Q: The target is a DUF3562 domain-containing protein from Micrococcales: MSLEEELKAVAKVVDRLAERFPHIPRASIERAVLDEHTALDGSPIRDFVPVLVERGARGRLRGHAASGDA

The starting antibody Fv, numbered sequentially along each chain, is: VH: EVQLVQSGAEVKKPGESLKISCKGSGYNFANYYIGWVRQMPGKGLEWMGIIYPGNSDTRYSPSFQGQVTISADKSISTAYLQWSSLKASDTAMYYCARFITSSFSMHFWGQGTLVTVSS VL: DIVMTQSPDSLAVSLGERATINCKSSQSLAQGYGSGSLLAWYQQKPGQPPKLLIYWTSRRESGVPDRFSGSGSGTDFTLTISSLQAEDVAVYYCQQPSLSLSTFGQGTKVEIK

A: All structures and binding changes here are a model's predictions, not laboratory measurements.

Q: What does heavy-chain Asn28→Thr do?

A: Asn28 has no stable target contact, and computed binding is essentially unchanged. Threonine makes none either, so the starting design remains the reference.

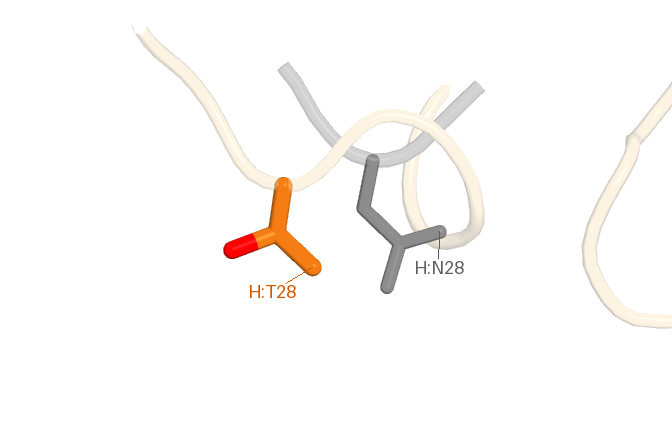
Heavy-chain Asn28→Thr, old side chain gray and new orange, with no target residue (otherwise blue) near enough to show. Here and below, any dashes link polar atoms that lie close in one sampled model; some don't hold up in repeat predictions, and the text doesn't count them.

Q: And heavy-chain Thr101→Ser + light-chain Gly34→Glu?

A: Thr101 touches target Leu3 and Asp41; Gly34 grazes target Glu30. Computed binding goes up, making this mutant the reference. Ser101 keeps both contacts, while Glu34 forms a salt bridge with target Arg26 and a backbone hydrogen bond to Glu30. The charge pair probably helps, though neither mutation is tested alone.

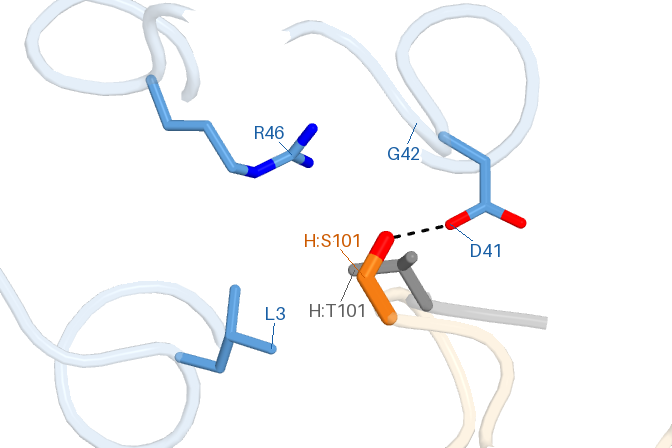
Heavy-chain Thr101→Ser with target Leu3, Asp41, Gly42 and Arg46.

Q: What about heavy-chain Ser101→Asn + light-chain Tyr33→Met + light-chain Glu34→His?

A: Ser101 and Glu34 hold those contacts, and Tyr33 lies against target Ala11, Val14 and Glu30. By the model, this mutant is less likely to bind. Asn101 leaves Leu3, Met33 keeps only Ala11, and the salt bridge disappears; each loss could contribute.

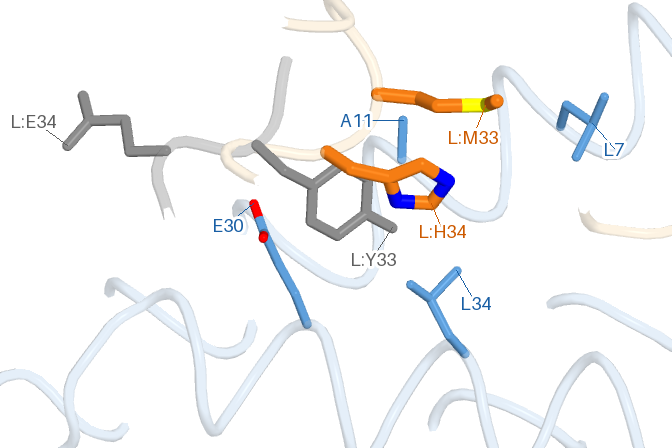
Light-chain Tyr33→Met + Glu34→His with target Leu7, Ala11, Glu30 and Leu34.

Q: Heavy-chain Tyr33→Arg + light-chain Ser35→Gly + light-chain Trp56→Leu?

A: This Tyr33 touches target Leu3, Ser35 hydrogen-bonds to target Glu30, and Trp56 covers target Leu7 and Leu34. Computed binding goes down. Arg33 still reaches Leu3, but Gly35 disengages and Leu56 only brushes Leu7, suggesting the hydroxyl or the large ring is missed.

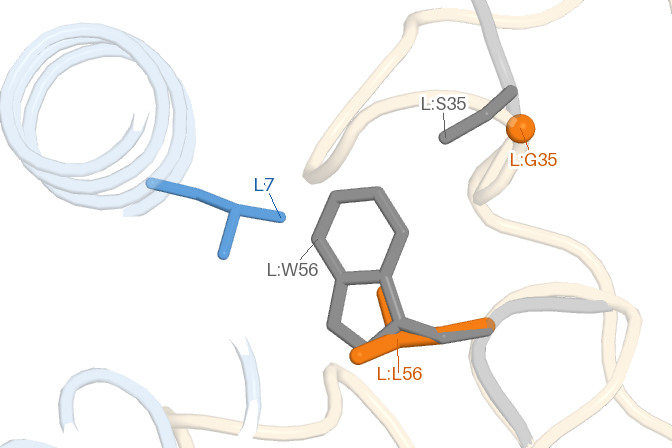
Light-chain Ser35→Gly + Trp56→Leu with target Leu7.

Q: How does heavy-chain Ser102→Asn + light-chain Gly32→Gln + light-chain Ser100→Asp fare?

A: Ser102 touches target His37 and Asp41, Gly32's backbone bonds to target Arg26, and Ser100 skims target Glu4. Binding becomes less likely in the model. Asn102 trades its Asp41 bond for target Thr38, Gln32 moves to target Leu7, and Asp100 sits near Glu4, where like charges may repel.

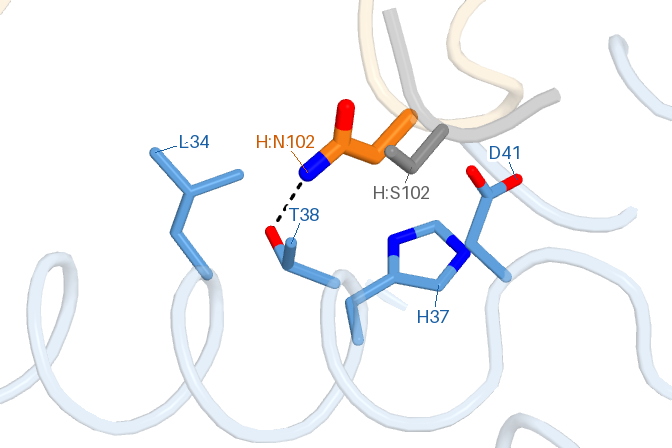
Heavy-chain Ser102→Asn with target Leu34, His37, Thr38 and Asp41.

Q: And heavy-chain Tyr33→Ser + heavy-chain Phe104→Asn + light-chain Trp56→Asp?

A: Together these aromatics cover target Leu3, Leu7 and Leu34. Computed binding goes down sharply, and the model cannot place the antibody reliably. Small polar side chains presumably make poor partners for these leucines.

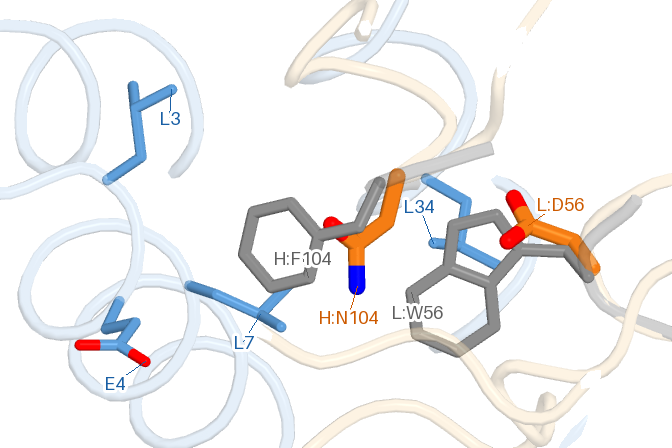
Heavy-chain Phe104→Asn + light-chain Trp56→Asp, overlaid on the reference pose, with target Leu3, Leu7 and Leu34.

Q: What of heavy-chain Arg59→Asp + light-chain Glu34→His?

A: The original residues form salt bridges with target Glu4 and Arg26, respectively. The model finds this mutant less likely to bind. Both bridges vanish, a plausible cause, and His34 rests on target Leu34 instead.

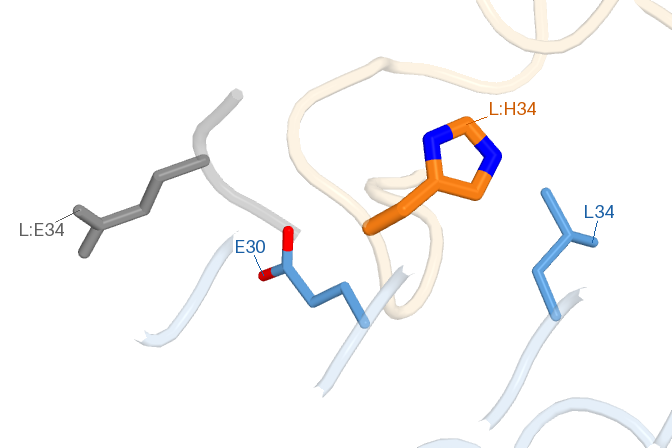
Light-chain Glu34→His with target Glu30 and Leu34.

Q: Light-chain Arg59→Ser?

A: This arginine lies against target Leu34 and pairs with Asp35. Computed binding goes down. Serine hydrogen-bonds to target Arg31, apparently too little to replace the long side chain and its charge.

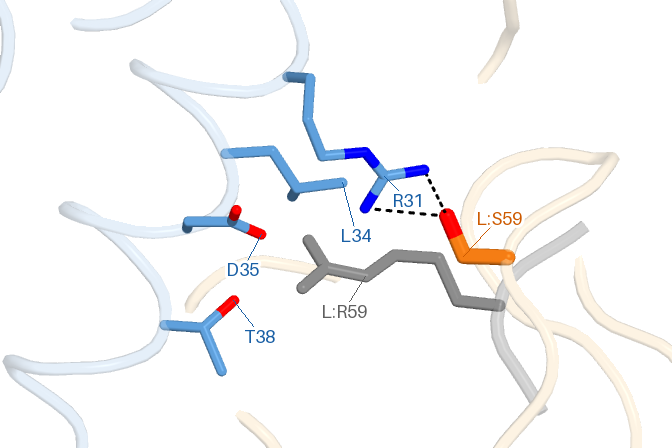
Light-chain Arg59→Ser with target Arg31, Leu34 and Asp35.

Q: What happens with light-chain Ser35→Asn + Ser100→Arg?

A: Ser35 touches target Ala27 and bonds to Glu30 through both backbone and side chain; Ser100 grazes target Glu4. Predicted binding falls. Arg100 remains marginal, while Asn35 keeps only the backbone bond of the two, so the lost hydroxyl may be responsible.

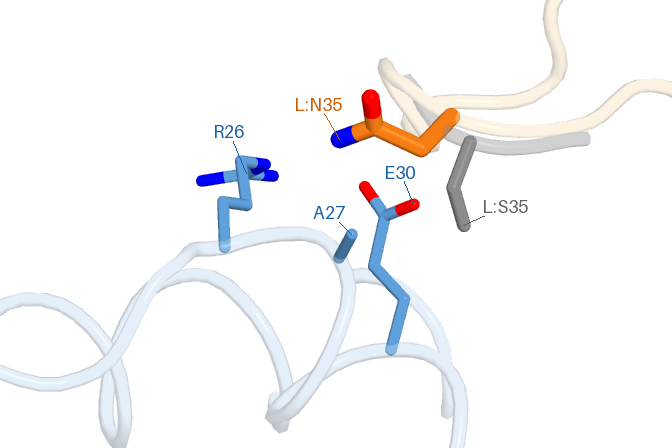
Light-chain Ser35→Asn with target Arg26, Ala27 and Glu30.

Q: And heavy-chain Ser102→Thr + light-chain Ser35→Asn + light-chain Ser100→Arg?

A: The additional site, Ser102, contacts target His37 and Asp41. This mutant is also less likely to bind than the reference, by the model. Its pose is too uncertain for contacts to explain why.

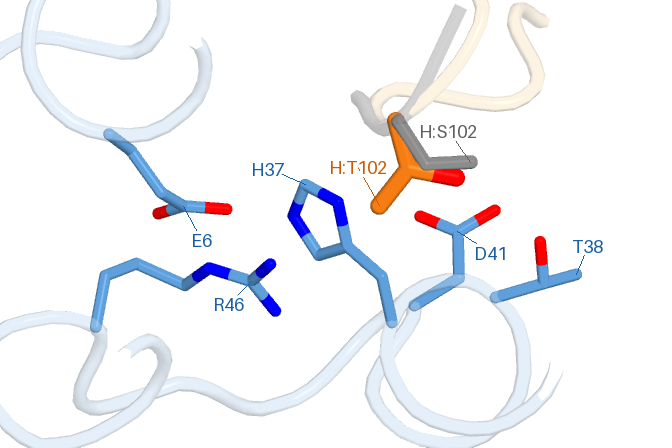
Heavy-chain Ser102→Thr with target His37, Thr38 and Asp41.

Q: How about light-chain Ser35→Arg?

A: Serine holds target Glu30, and replacing it sends computed binding down. Arginine reaches target Leu34 and His37 as the pose shifts and hydrogen bonds elsewhere break. It is probably too long for serine's niche.

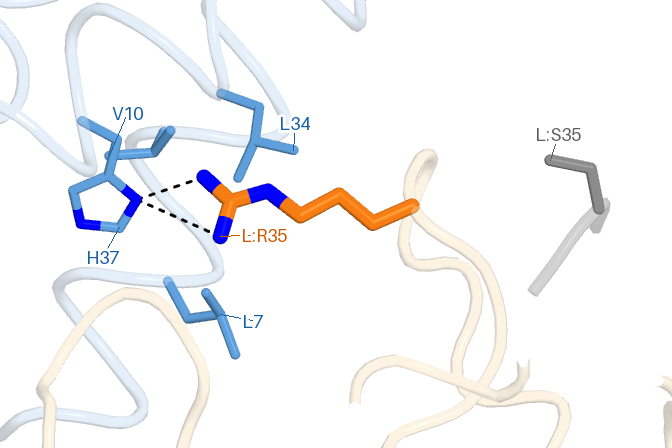
Light-chain Ser35→Arg with target Leu7, Val10, Leu34 and His37.

Q: Heavy-chain Phe104→Leu + light-chain Glu34→His?

A: Phe104 covers target Leu3 and Leu7, and Glu34 pairs with target Arg26. The model makes binding less likely. Leu104 keeps only Leu3 and His34 forms no salt bridge; either could account for it.

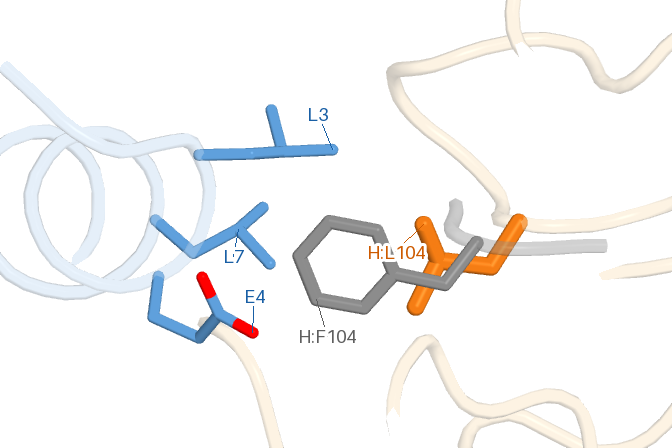
Heavy-chain Phe104→Leu with target Leu3, Glu4 and Leu7.

Q: What about heavy-chain Asn31→Lys + light-chain Tyr33→Phe + light-chain Arg59→Ser?

A: Asn31 brushes target Pro44, Tyr33 meets target Ala11, Val14 and Glu30, and Arg59 pairs with target Asp35. Computed binding goes down, with no dependable pose. Arg59→Ser is unfavorable alone, so the other mutations cannot be judged.

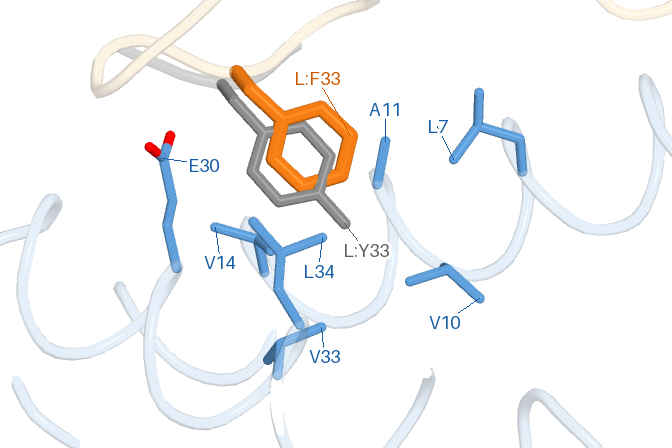
Light-chain Tyr33→Phe with target Ala11, Val14 and Glu30.

Q: And heavy-chain Ser102→Ala?

A: Serine touches target His37 and bonds through its backbone to Asp41. The mutant is predicted to be less likely to bind. Alanine contacts target His37 and Thr38 but lacks that bond; perhaps the hydroxyl helps position the loop.

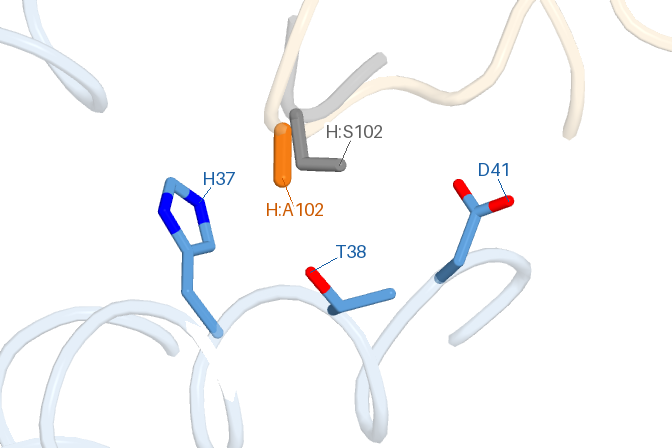
Heavy-chain Ser102→Ala with target His37, Thr38 and Asp41.

Q: Heavy-chain Phe99→Leu?

A: Phe99 makes no lasting target contact. Computed binding goes up, and this mutant becomes the reference. Leucine makes none either, but heavy-chain Ser101 gains a hydrogen bond to target Gly42's backbone, suggesting an indirect effect on loop shape.

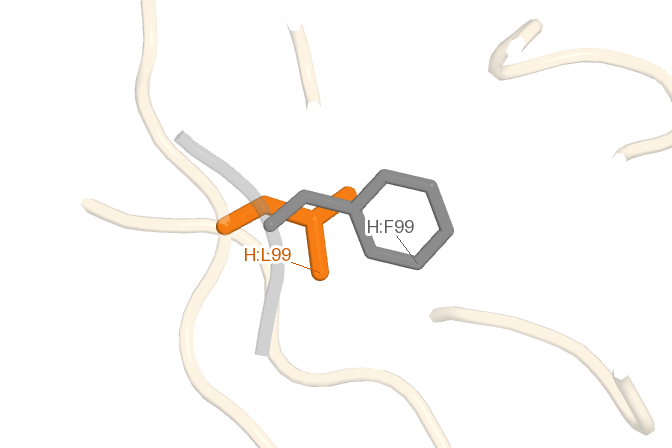
Heavy-chain Phe99→Leu, with no target residue near enough to show.

Q: What does heavy-chain Met106→Phe + light-chain Gly32→Tyr + light-chain Ser37→Pro do?

A: Only Gly32 engages the target, through a backbone bond to Arg26. By the model, this mutant is more likely to bind, so it is the new reference. Tyr32 instead lies across target Leu7, Lys8 and Ala11, while Phe106 and Pro37 make no stable contact. Heavy-chain Ser101 trades its target Gly42 bond for one to Asp41, and heavy-chain Ser102 loses its own Asp41 bond. The ring's added packing is a likely contributor, but no mutation is isolated.

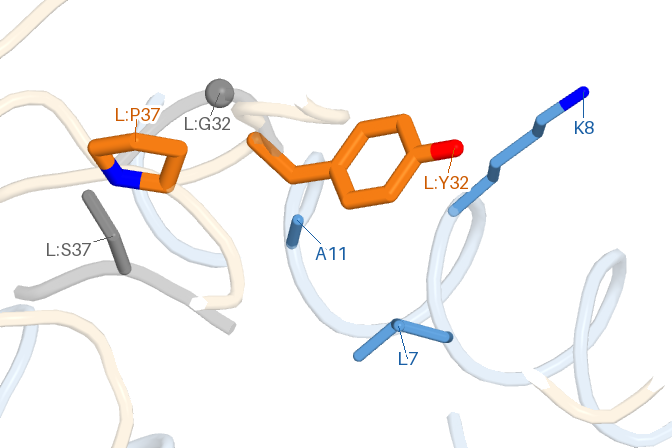
Light-chain Gly32→Tyr + Ser37→Pro with target Leu7, Lys8 and Ala11.

Q: And heavy-chain Arg98→Lys + Phe104→Leu?

A: Arg98 grazes target Asp41, and Phe104 now covers target Leu3, Glu4 and Leu7. Computed binding goes down. Lys98 disengages, Leu104 loses Glu4, and light-chain Trp56 leaves Leu7. Both Leu104 mutants suggest the ring fills this site better, though each carries another mutation.

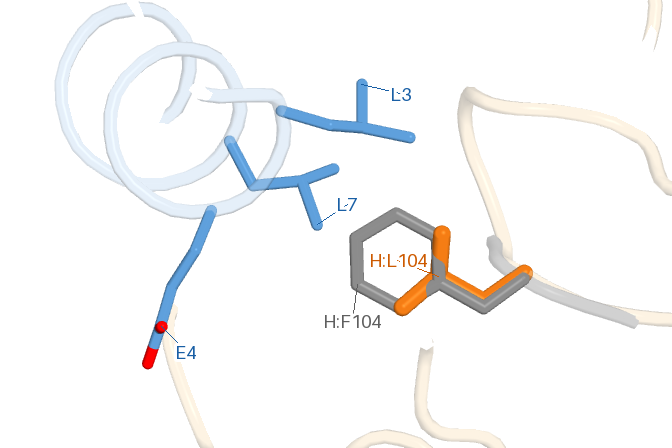
Heavy-chain Phe104→Leu with target Leu3, Glu4 and Leu7.

Q: Which design comes out best?

A: The one carrying heavy-chain Phe99→Leu + Thr101→Ser + Met106→Phe and light-chain Gly32→Tyr + Gly34→Glu + Ser37→Pro. The model is confident in its interface and finds it far more likely to bind than the start.

Its sequence is: VH: EVQLVQSGAEVKKPGESLKISCKGSGYNFANYYIGWVRQMPGKGLEWMGIIYPGNSDTRYSPSFQGQVTISADKSISTAYLQWSSLKASDTAMYYCARLISSSFSFHFWGQGTLVTVSS VL: DIVMTQSPDSLAVSLGERATINCKSSQSLAQYYESGPLLAWYQQKPGQPPKLLIYWTSRRESGVPDRFSGSGSGTDFTLTISSLQAEDVAVYYCQQPSLSLSTFGQGTKVEIK

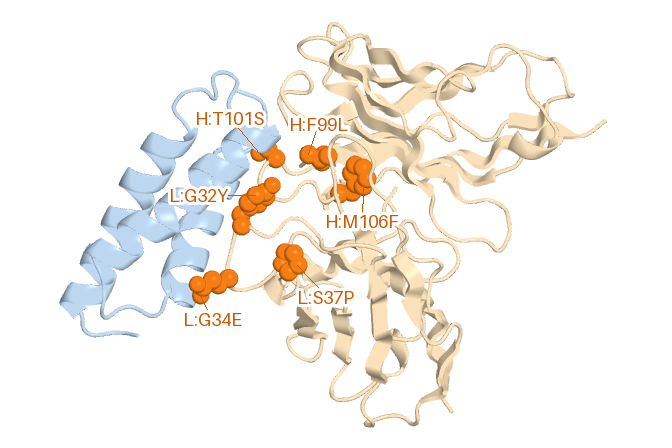
The final complex, target pale blue and antibody pale orange, with mutated side chains as orange spheres.

Q: What does this target want from a binder?

A: The predictions favor aromatic rings on its hydrophobic helical surface: heavy-chain Tyr33 and Phe104 at target Leu3, and light-chain Tyr32, Tyr33 and Trp56 across target Leu7, Ala11, Val14 and Leu34. They also favor complementary charges, with light-chain Glu34 facing target Arg26 and light-chain Arg59 facing target Asp35.

Small hydroxyl side chains suit the polar sites: light-chain Ser35 at target Glu30, and heavy-chain Ser101 and Ser102 at target Asp41 and Thr38. Heavy-chain Asn31 and Tyr32 hold the target loop around Gly42, and leucine is preferred to phenylalanine at heavy-chain 99 without direct contact.

The predictions argue against swapping the aromatics for small polar residues, breaking either light-chain salt bridge, or replacing light-chain Ser35 or heavy-chain Ser102.